Student: The target is the tail fiber assembly protein from Loughboroughvirus: MELAQFNNFTEYRPQRSAVNLAKFKAGCTFIRDVGGNDWYEVVRLIARQYKDAWFITVDEYNVVVAATKLPGQMFPVNASVYVVDEIPDVKNFSEVCHQWLYFNGKFMLHADKLKEDASYKLKSELAWVGDEIDKEEDPTRRVLLSKYRAALTVLDMSAAPHIDWPERP

The starting minibinder is: RYRRRFRLFLRFYERFLRRLRRIRKNGEVSPRMIRRLRREARKFAERFRRPYSDPRFLNRIRQYLQAVLFILVQMLERRR

The predicted pose of the binder on its target:
Amino acid sequence: MELAQFNNFTEYRPQRSAVNLAKFKAGCTFIRDVGGNDWYEVVRLIARQYKDAWFITVDEYNVVVAATKLPGQMFPVNASVYVVDEIPDVKNFSEVCHQWLYFNGKFMLHADKLKEDASYKLKSELAWVGDEIDKEEDPTRRVLLSKYRAALTVLDMSAAPHIDWPERP
Amino acid sequence: RYRRRFRLFLRFYERFLRRLRRIRKNGEVSPRMIRRLRREARKFAERFRRPYSDPRFLNRIRQYLQAVLFILVQMLERRR
Repeated sequence: MELAQFNNFTEYRPQRSAVNLAKFKAGCTFIRDVGGNDWYEVVRLIARQYKDAWFITVDEYNVVVAATKLPGQMFPVNASVYVVDEIPDVKNFSEVCHQWLYFNGKFMLHADKLKEDASYKLKSELAWVGDEIDKEEDPTRRVLLSKYRAALTVLDMSAAPHIDWPERP
Repeated sequence: RYRRRFRLFLRFYERFLRRLRRIRKNGEVSPRMIRRLRREARKFAERFRRPYSDPRFLNRIRQYLQAVLFILVQMLERRR
């Protein structure tokens, strides 16, 4: 379950203050989300409020680029942060999180997404070629269309993204 | 080609984090040590940044460097 979100952290330059002087001296970059919430302040608040949750960083391509129970170990520039109470049931998720997408509150394996996209393309191409065969009057082109359809049916979607797609006749 | 170097980067980064946790646990935090660790982290990030042109890998190197800098600041602030 998604407990909180902080969207699209981008760089900004705050006014210097006693609170941020040490960070300026250390050369820290400052980022804030779309609501203007500074990341270093967000870290303090969410670490206190969500003591037994997972914190994930999700990039602009929906890839999980960081996952931890210690949000101070993240720096979500050009990314969003989500607080979640569950993660995929895999060993060492923090080490393999980049194999996962996070989209619409759901985790999906990157490989499963590529397979899903390939399967959608296959379904679309089978529909197209079926329609083309039904209306094609030239016997020579109908044979080419039938060969195309046959080539589609032997493709292995689990080989995505390295599928050898035939060309439309 | 970049895949092997990225794994090497992650291994060094994780070793660096374990070193920081050990230093904090042992109570050997000083401003001089923090400046040295910061310099090491910057040199390490630059070493891996230069041979790569993939924007996603460069962004991940930057993210790890910034997280280390924040941890170093926290270590200084807690010492006080």

Tutor: All structures and binding effects here are model predictions, so experiments could show something different.

Student: How do the binder swaps Q63→K, L69→F and I71→L affect predicted binding?

Tutor: Negatively. All three sit in helix 3. L69 rests against target C28, while Q63 only grazes target F75 and V77, and I71 target G72. The variant has no reliable placement on the target, so its contacts can't tell us which swap hurts.

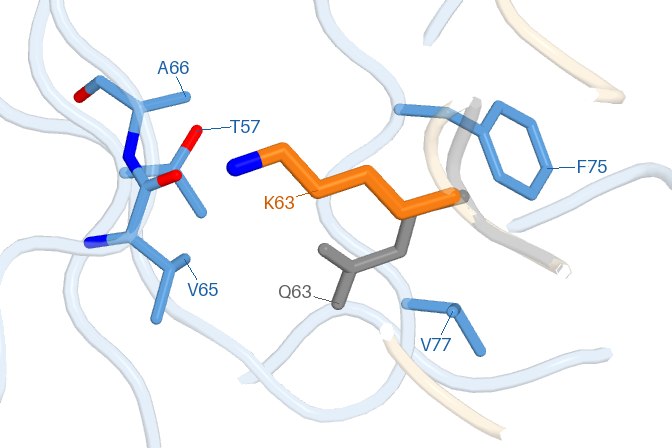
Q63→K overlaid on the earlier pose near target V65, F75 and V77, with the old side chain gray, the new one orange and target residues blue. These views use one predicted model apiece and draw its polar contacts as dashes; the text goes by what most predictions agree on, which may be fewer bonds.

Student: What are R38→I and Q63→R likely to do to binding?

Tutor: Likely enhance it. In helix 2, I38 keeps the contact with target A26 but gives up a hydrogen bond to the backbone of target K25. R63 hydrogen-bonds to the backbone of target V77, perhaps thanks to arginine's longer reach. Binder Q66 also gains contacts with target G27 and C28. Both swaps enter the parent sequence and share the credit.

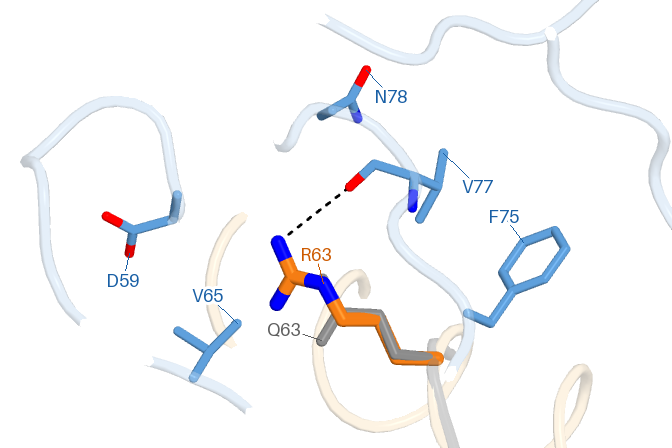
Q63→R beside target V65, F75 and V77.

Student: Is the variant with R62→D, Q66→E and F70→I predicted to be the better binder?

Tutor: No, predicted far worse, with no dependable pose. In the parent, R62 forms a salt bridge with target E11, Q66 hydrogen-bonds to target G27 and T29, and F70 lies against target K23, Y40, V43 and G72. Aspartate could repel that glutamate, and E66 lacks glutamine's hydrogen-bond donor.

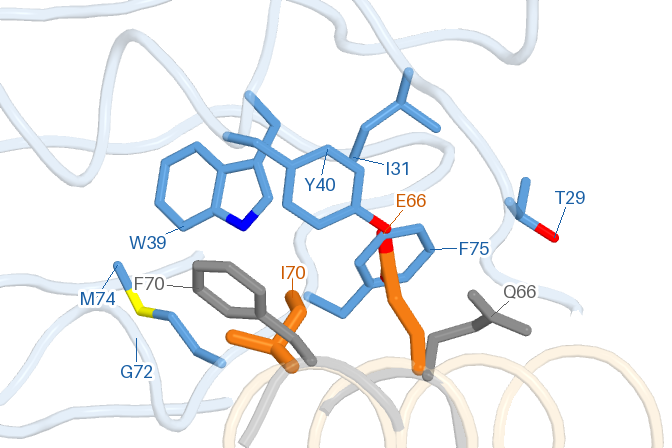
Q66→E and F70→I overlaid on the earlier pose near target T29, Y40 and F75.

Student: Would replacing the parent with the R42→S, Q66→M, L69→H variant improve our hit?

Tutor: No, a large predicted setback, and its placement is uncertain. Serine probably can't reach the backbone of target A26 as R42 does from helix 2. Methionine can't reproduce Q66's hydrogen bonds, and histidine changes the side chain facing target C28. Any of these could matter.

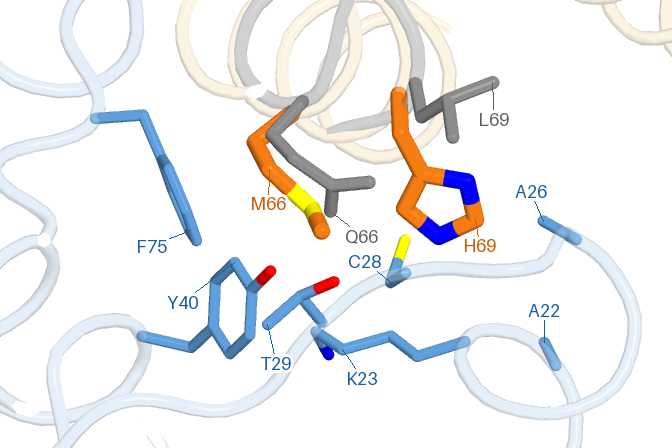
Q66→M and L69→H overlaid on the earlier pose near target C28, T29 and F75.

Student: Should A67→T with E77→V be avoided?

Tutor: Yes, predicted binding drops, and no clear pose emerges. Binder A67 nestles against target Q73 and M74, where branched threonine may fit poorly. Binder E77 only brushes the target around K23, though valine removes a charge that could suit that lysine.

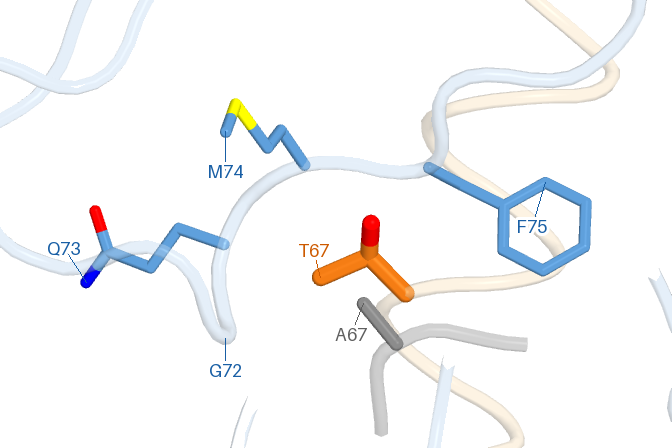
A67→T beside target Q73 and M74.

Student: What's the predicted effect of F70→Y and V73→I?

Tutor: Negative, and strongly so. Tyrosine adds a hydroxyl to the ring that meets target Y40 and V43, and isoleucine adds bulk where binder V73 meets target A22 and K23. Crowding is plausible, but only an inference without a trustworthy pose.

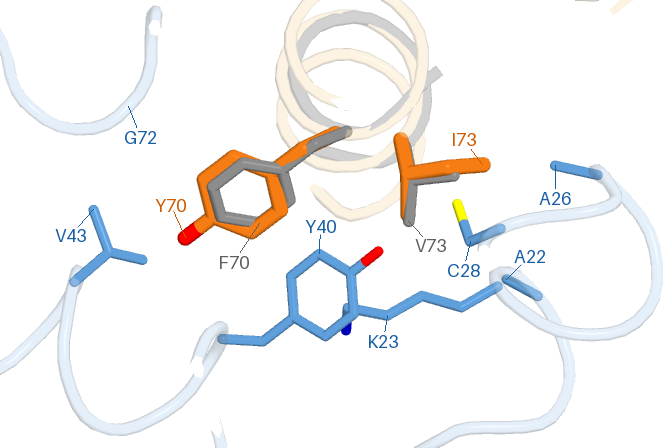
F70→Y and V73→I among target A22, K23, Y40 and V43.

Student: What are R42→K and L69→F likely to do?

Tutor: Likely diminish binding sharply, with no settled placement. Lysine keeps the charge but may miss R42's hydrogen bond to target A26. This is also the second losing candidate with phenylalanine replacing the leucine by target C28, though neither isolates that swap.

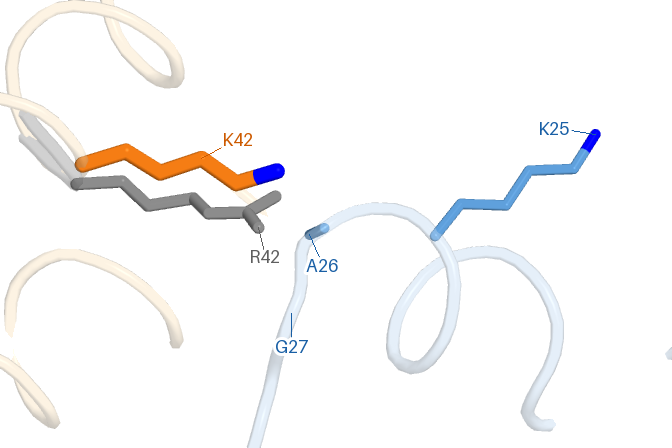
R42→K overlaid on the earlier pose near target K25, A26 and G27.

Student: Is the R62→V, R63→H, A67→G variant predicted to bind better?

Tutor: No, predicted much worse, and it can't be placed with confidence. Valine cannot form R62's salt bridge with target E11, and histidine may fall short of the backbone of target V77. Glycine removes the methyl group touching target Q73 and M74 and may loosen helix 3.

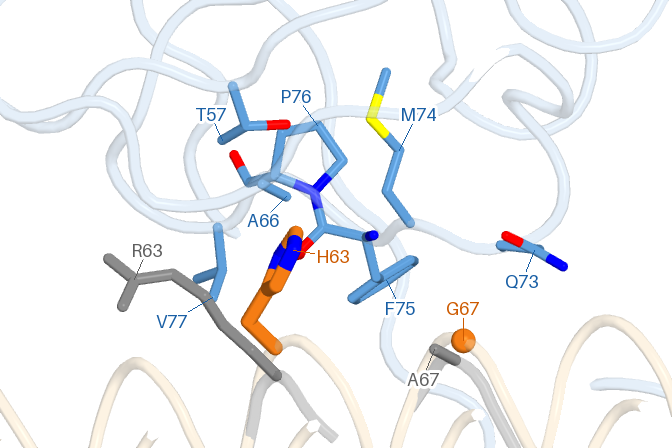
R63→H and A67→G near target Q73, M74 and V77.

Student: Would taking L69→W and F70→L improve our hit?

Tutor: No, a major setback in the predictions. A large ring replaces the leucine beside target C28, while the ring against target Y40 and V43 disappears. No convincing pose remains to show which change matters.

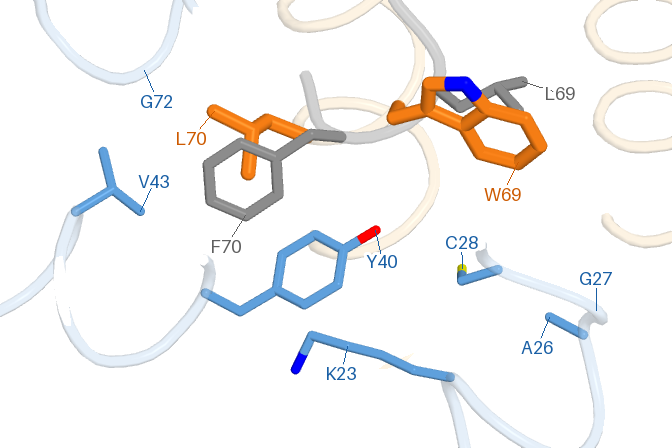
L69→W and F70→L near target C28, Y40 and V43.

Student: Should we avoid R42→E, N59→G and V73→F?

Tutor: Yes, predicted binding drops steeply, and the pose is unresolved. Glutamate can't donate R42's hydrogen bond to target A26, and phenylalanine may crowd target A22 and K23. N59 hardly reaches target V77 and N78, but glycine there could weaken helix 3.

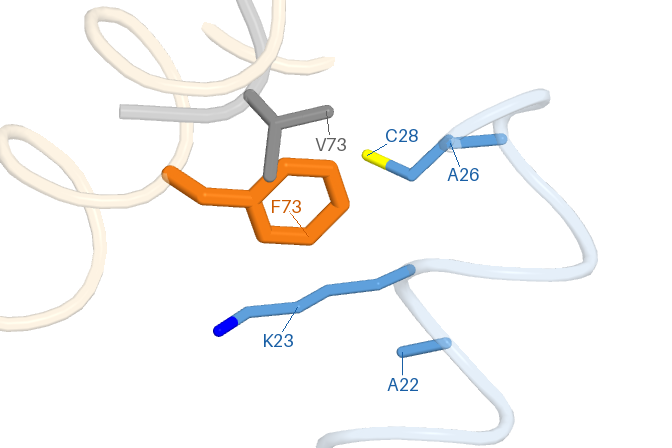
V73→F beside target A22, K23 and A26.

Student: What's the predicted effect of Y52→F, R62→F and F70→G?

Tutor: Neutral. Loop position 52 has no lasting target contact either way. G70 loses nearly all of the ring's packing, and binder I38 leaves target A26. F62 trades the salt bridge for packing against target T29 and F75, and binder L17 meets target Q73. Those gains may offset the losses, so F70 isn't indispensable in every setting. The parent stays.

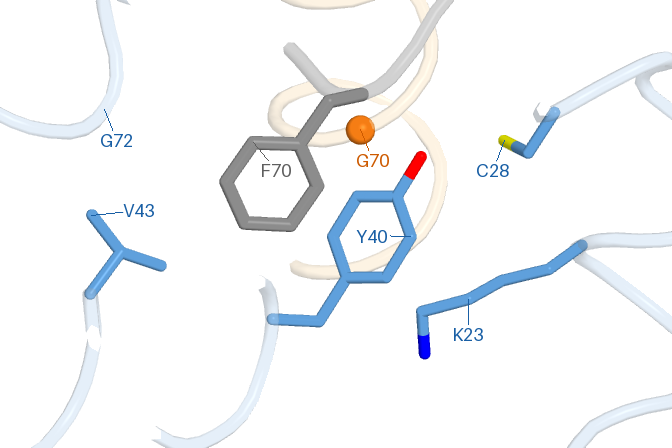
F70→G near target C28, Y40 and V43.

Student: What are R3→S, F6→W and L10→Y likely to do to binding?

Tutor: Likely enhance it. None of the old residues holds a steady target contact, and neither does S3 in its loop. But in helix 1, W6 lies against target H98 and hydrogen-bonds to it and to the backbone of target E95, while Y10 packs against target S94 and E95. Large rings with polar groups seem to extend the interface here. Binder L17 and R60 also gain contacts, though R62 leaves target V77. All three swaps join the parent sequence.

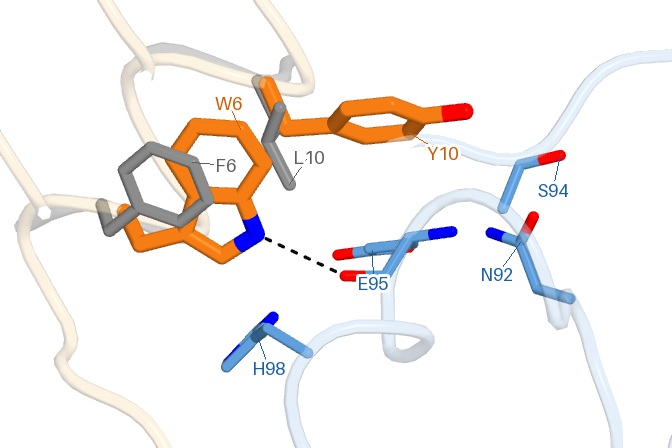
F6→W and L10→Y near target S94, E95 and H98, with the old binder overlaid on the new pose.

Student: Is the R42→Q, R63→E, L69→R variant predicted to be the better binder?

Tutor: No, predicted comparable, so the parent stays. Q42 loses the hydrogen bond to target A26. E63 loses the one to target V77 but still touches that residue and target F75. R69, where leucine now only skims the surface, bonds to the backbone of target A26 and packs against target G27 and C28. It may be taking over R42's role.

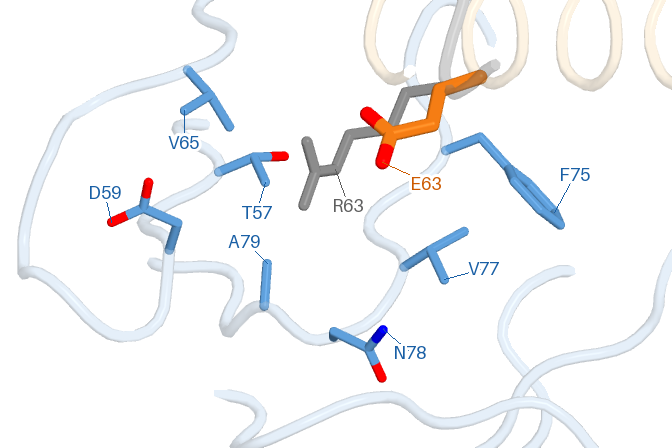
R63→E near target V65, F75 and V77.

Student: Would moving to Y10→K and L69→I improve our hit?

Tutor: No, a large predicted setback. K10 scarcely reaches target E95 and loses tyrosine's packing on target S94, so an opposite charge seems a poor substitute for the ring. I69 touches target C28, and binder E77 gains a salt bridge with target K23. But binder W6 loses its hydrogen bond to target H98, and Q66 its bond to target G27.

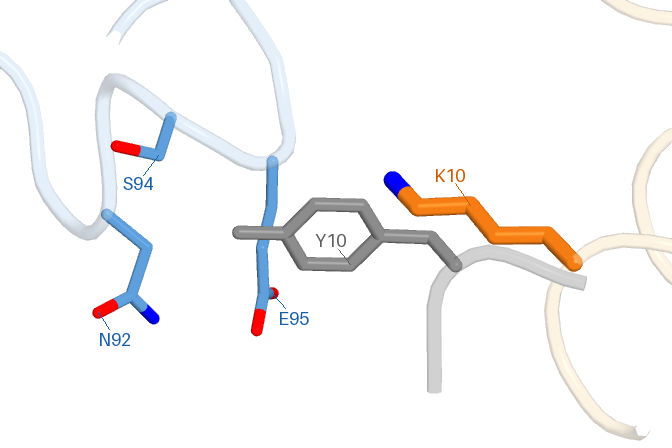
Y10→K near target S94 and E95.

Student: Should Y10→H, R63→M and I71→Y be avoided?

Tutor: Yes, predicted binding drops. H10 keeps the packing and adds a hydrogen bond to the backbone of target S94. M63 spreads over target V65, F75, P76 and V77 but loses arginine's backbone bond, and Y71 loses isoleucine's contact with target Q73. With gains and losses mixed, the contacts don't single out a cause.

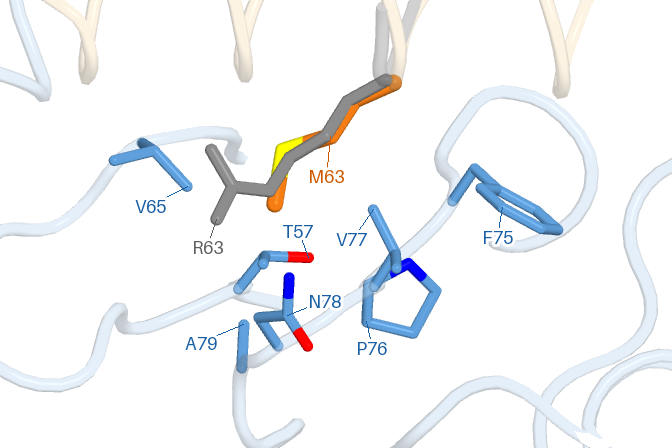
R63→M beside target V65, F75, P76 and V77.

Student: What's the predicted effect of R62→F and Q74→D?

Tutor: Positive. F62 gives up the salt bridge with target E11 and packs against target F75 and V77, a nonpolar patch that should suit a ring. Binder position 74, also in helix 3, has no steady target contact before or after. Binder F70 gains target V43 and I71 gains target G72, while W6 loses its hydrogen bond to target H98. F62 is the likelier contributor, but both swaps enter the parent together.

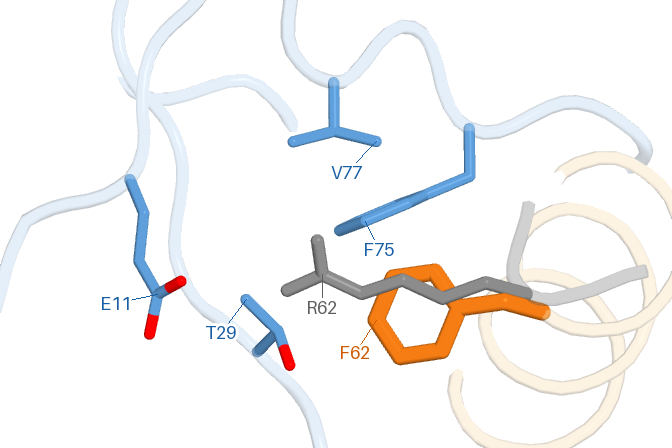
R62→F near target E11, F75 and V77.

Student: What are F57→L and M75→H likely to do?

Tutor: Likely diminish binding greatly, leaving no reliable pose. Neither helix 3 residue steadily touches the target in the parent, so the contacts don't explain it. They may support the binder's own fold.

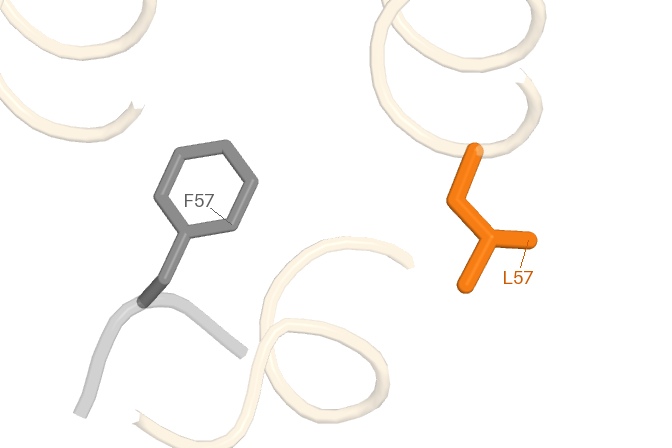
F57→L overlaid on the earlier pose, with no target residue close enough to draw.

Student: Is the E46→D, P51→R variant predicted to bind better?

Tutor: No, predicted worse. Position 46 in helix 2 and position 51 in a loop make no lasting target contact before or after, so the interface offers no explanation.

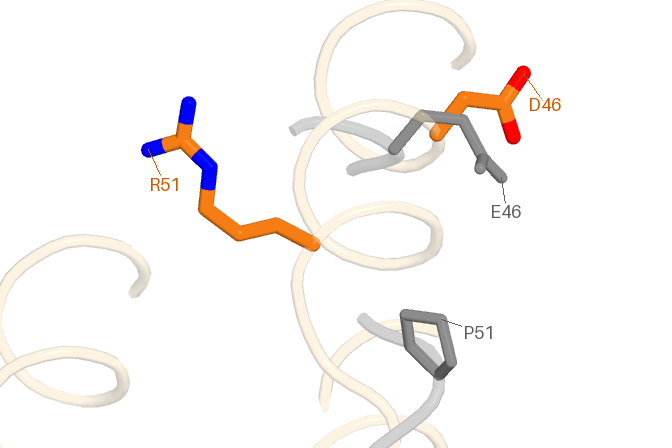
E46→D and P51→R, with no target residue close enough to draw.

Student: Which design comes out best overall?

Tutor: The one carrying R3→S, F6→W, L10→Y, R38→I, R62→F, Q63→R and Q74→D. It is predicted to bind far better than the start, with a confidently modelled interface: RYSRRWRLFYRFYERFLRRLRRIRKNGEVSPRMIRRLIREARKFAERFRRPYSDPRFLNRIFRYLQAVLFILVDMLERRR

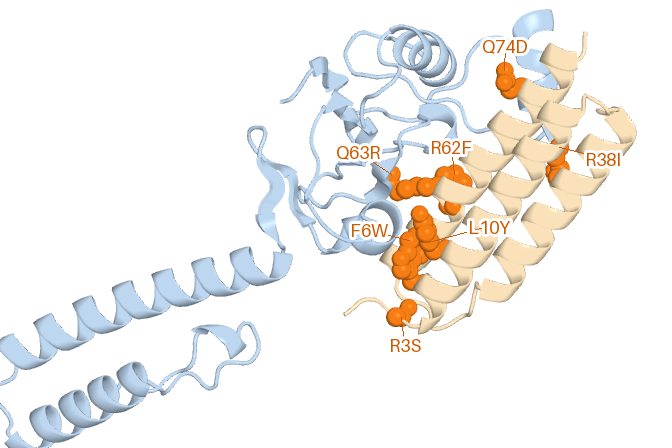
The final complex, with the target pale blue, the binder pale orange and side chains that differ from the start as orange spheres.

Student: So what does this target want from a binder?

Tutor: The predictions favor an interface centered on helix 3. That means a ring at binder position 62 against target F75 and V77, arginine at 63 bonding to their backbone, and glutamine at 66 bonding to target G27 and T29. Small A67 fits against target Q73 and M74, F70 against target Y40 and V43, I71 against target G72 and Q73, and compact V73 against target A22 and K23. Binder E77 pairs with that lysine.

They also favor a second patch, with the rings of binder Y2, W6 and Y10 along target S94 to Q99. Binder Y13 and L17 meet target Q73, while I38 and R42 hold target A26.

They disfavor candidates that replace Q66 or A67, enlarge V73, put a ring at 69 or lysine at 10, or disturb F57 and M75 away from the interface. Replacements of F70 or R42 break even only alongside new contacts elsewhere. Since every candidate combines swaps, these preferences for single positions remain inferences.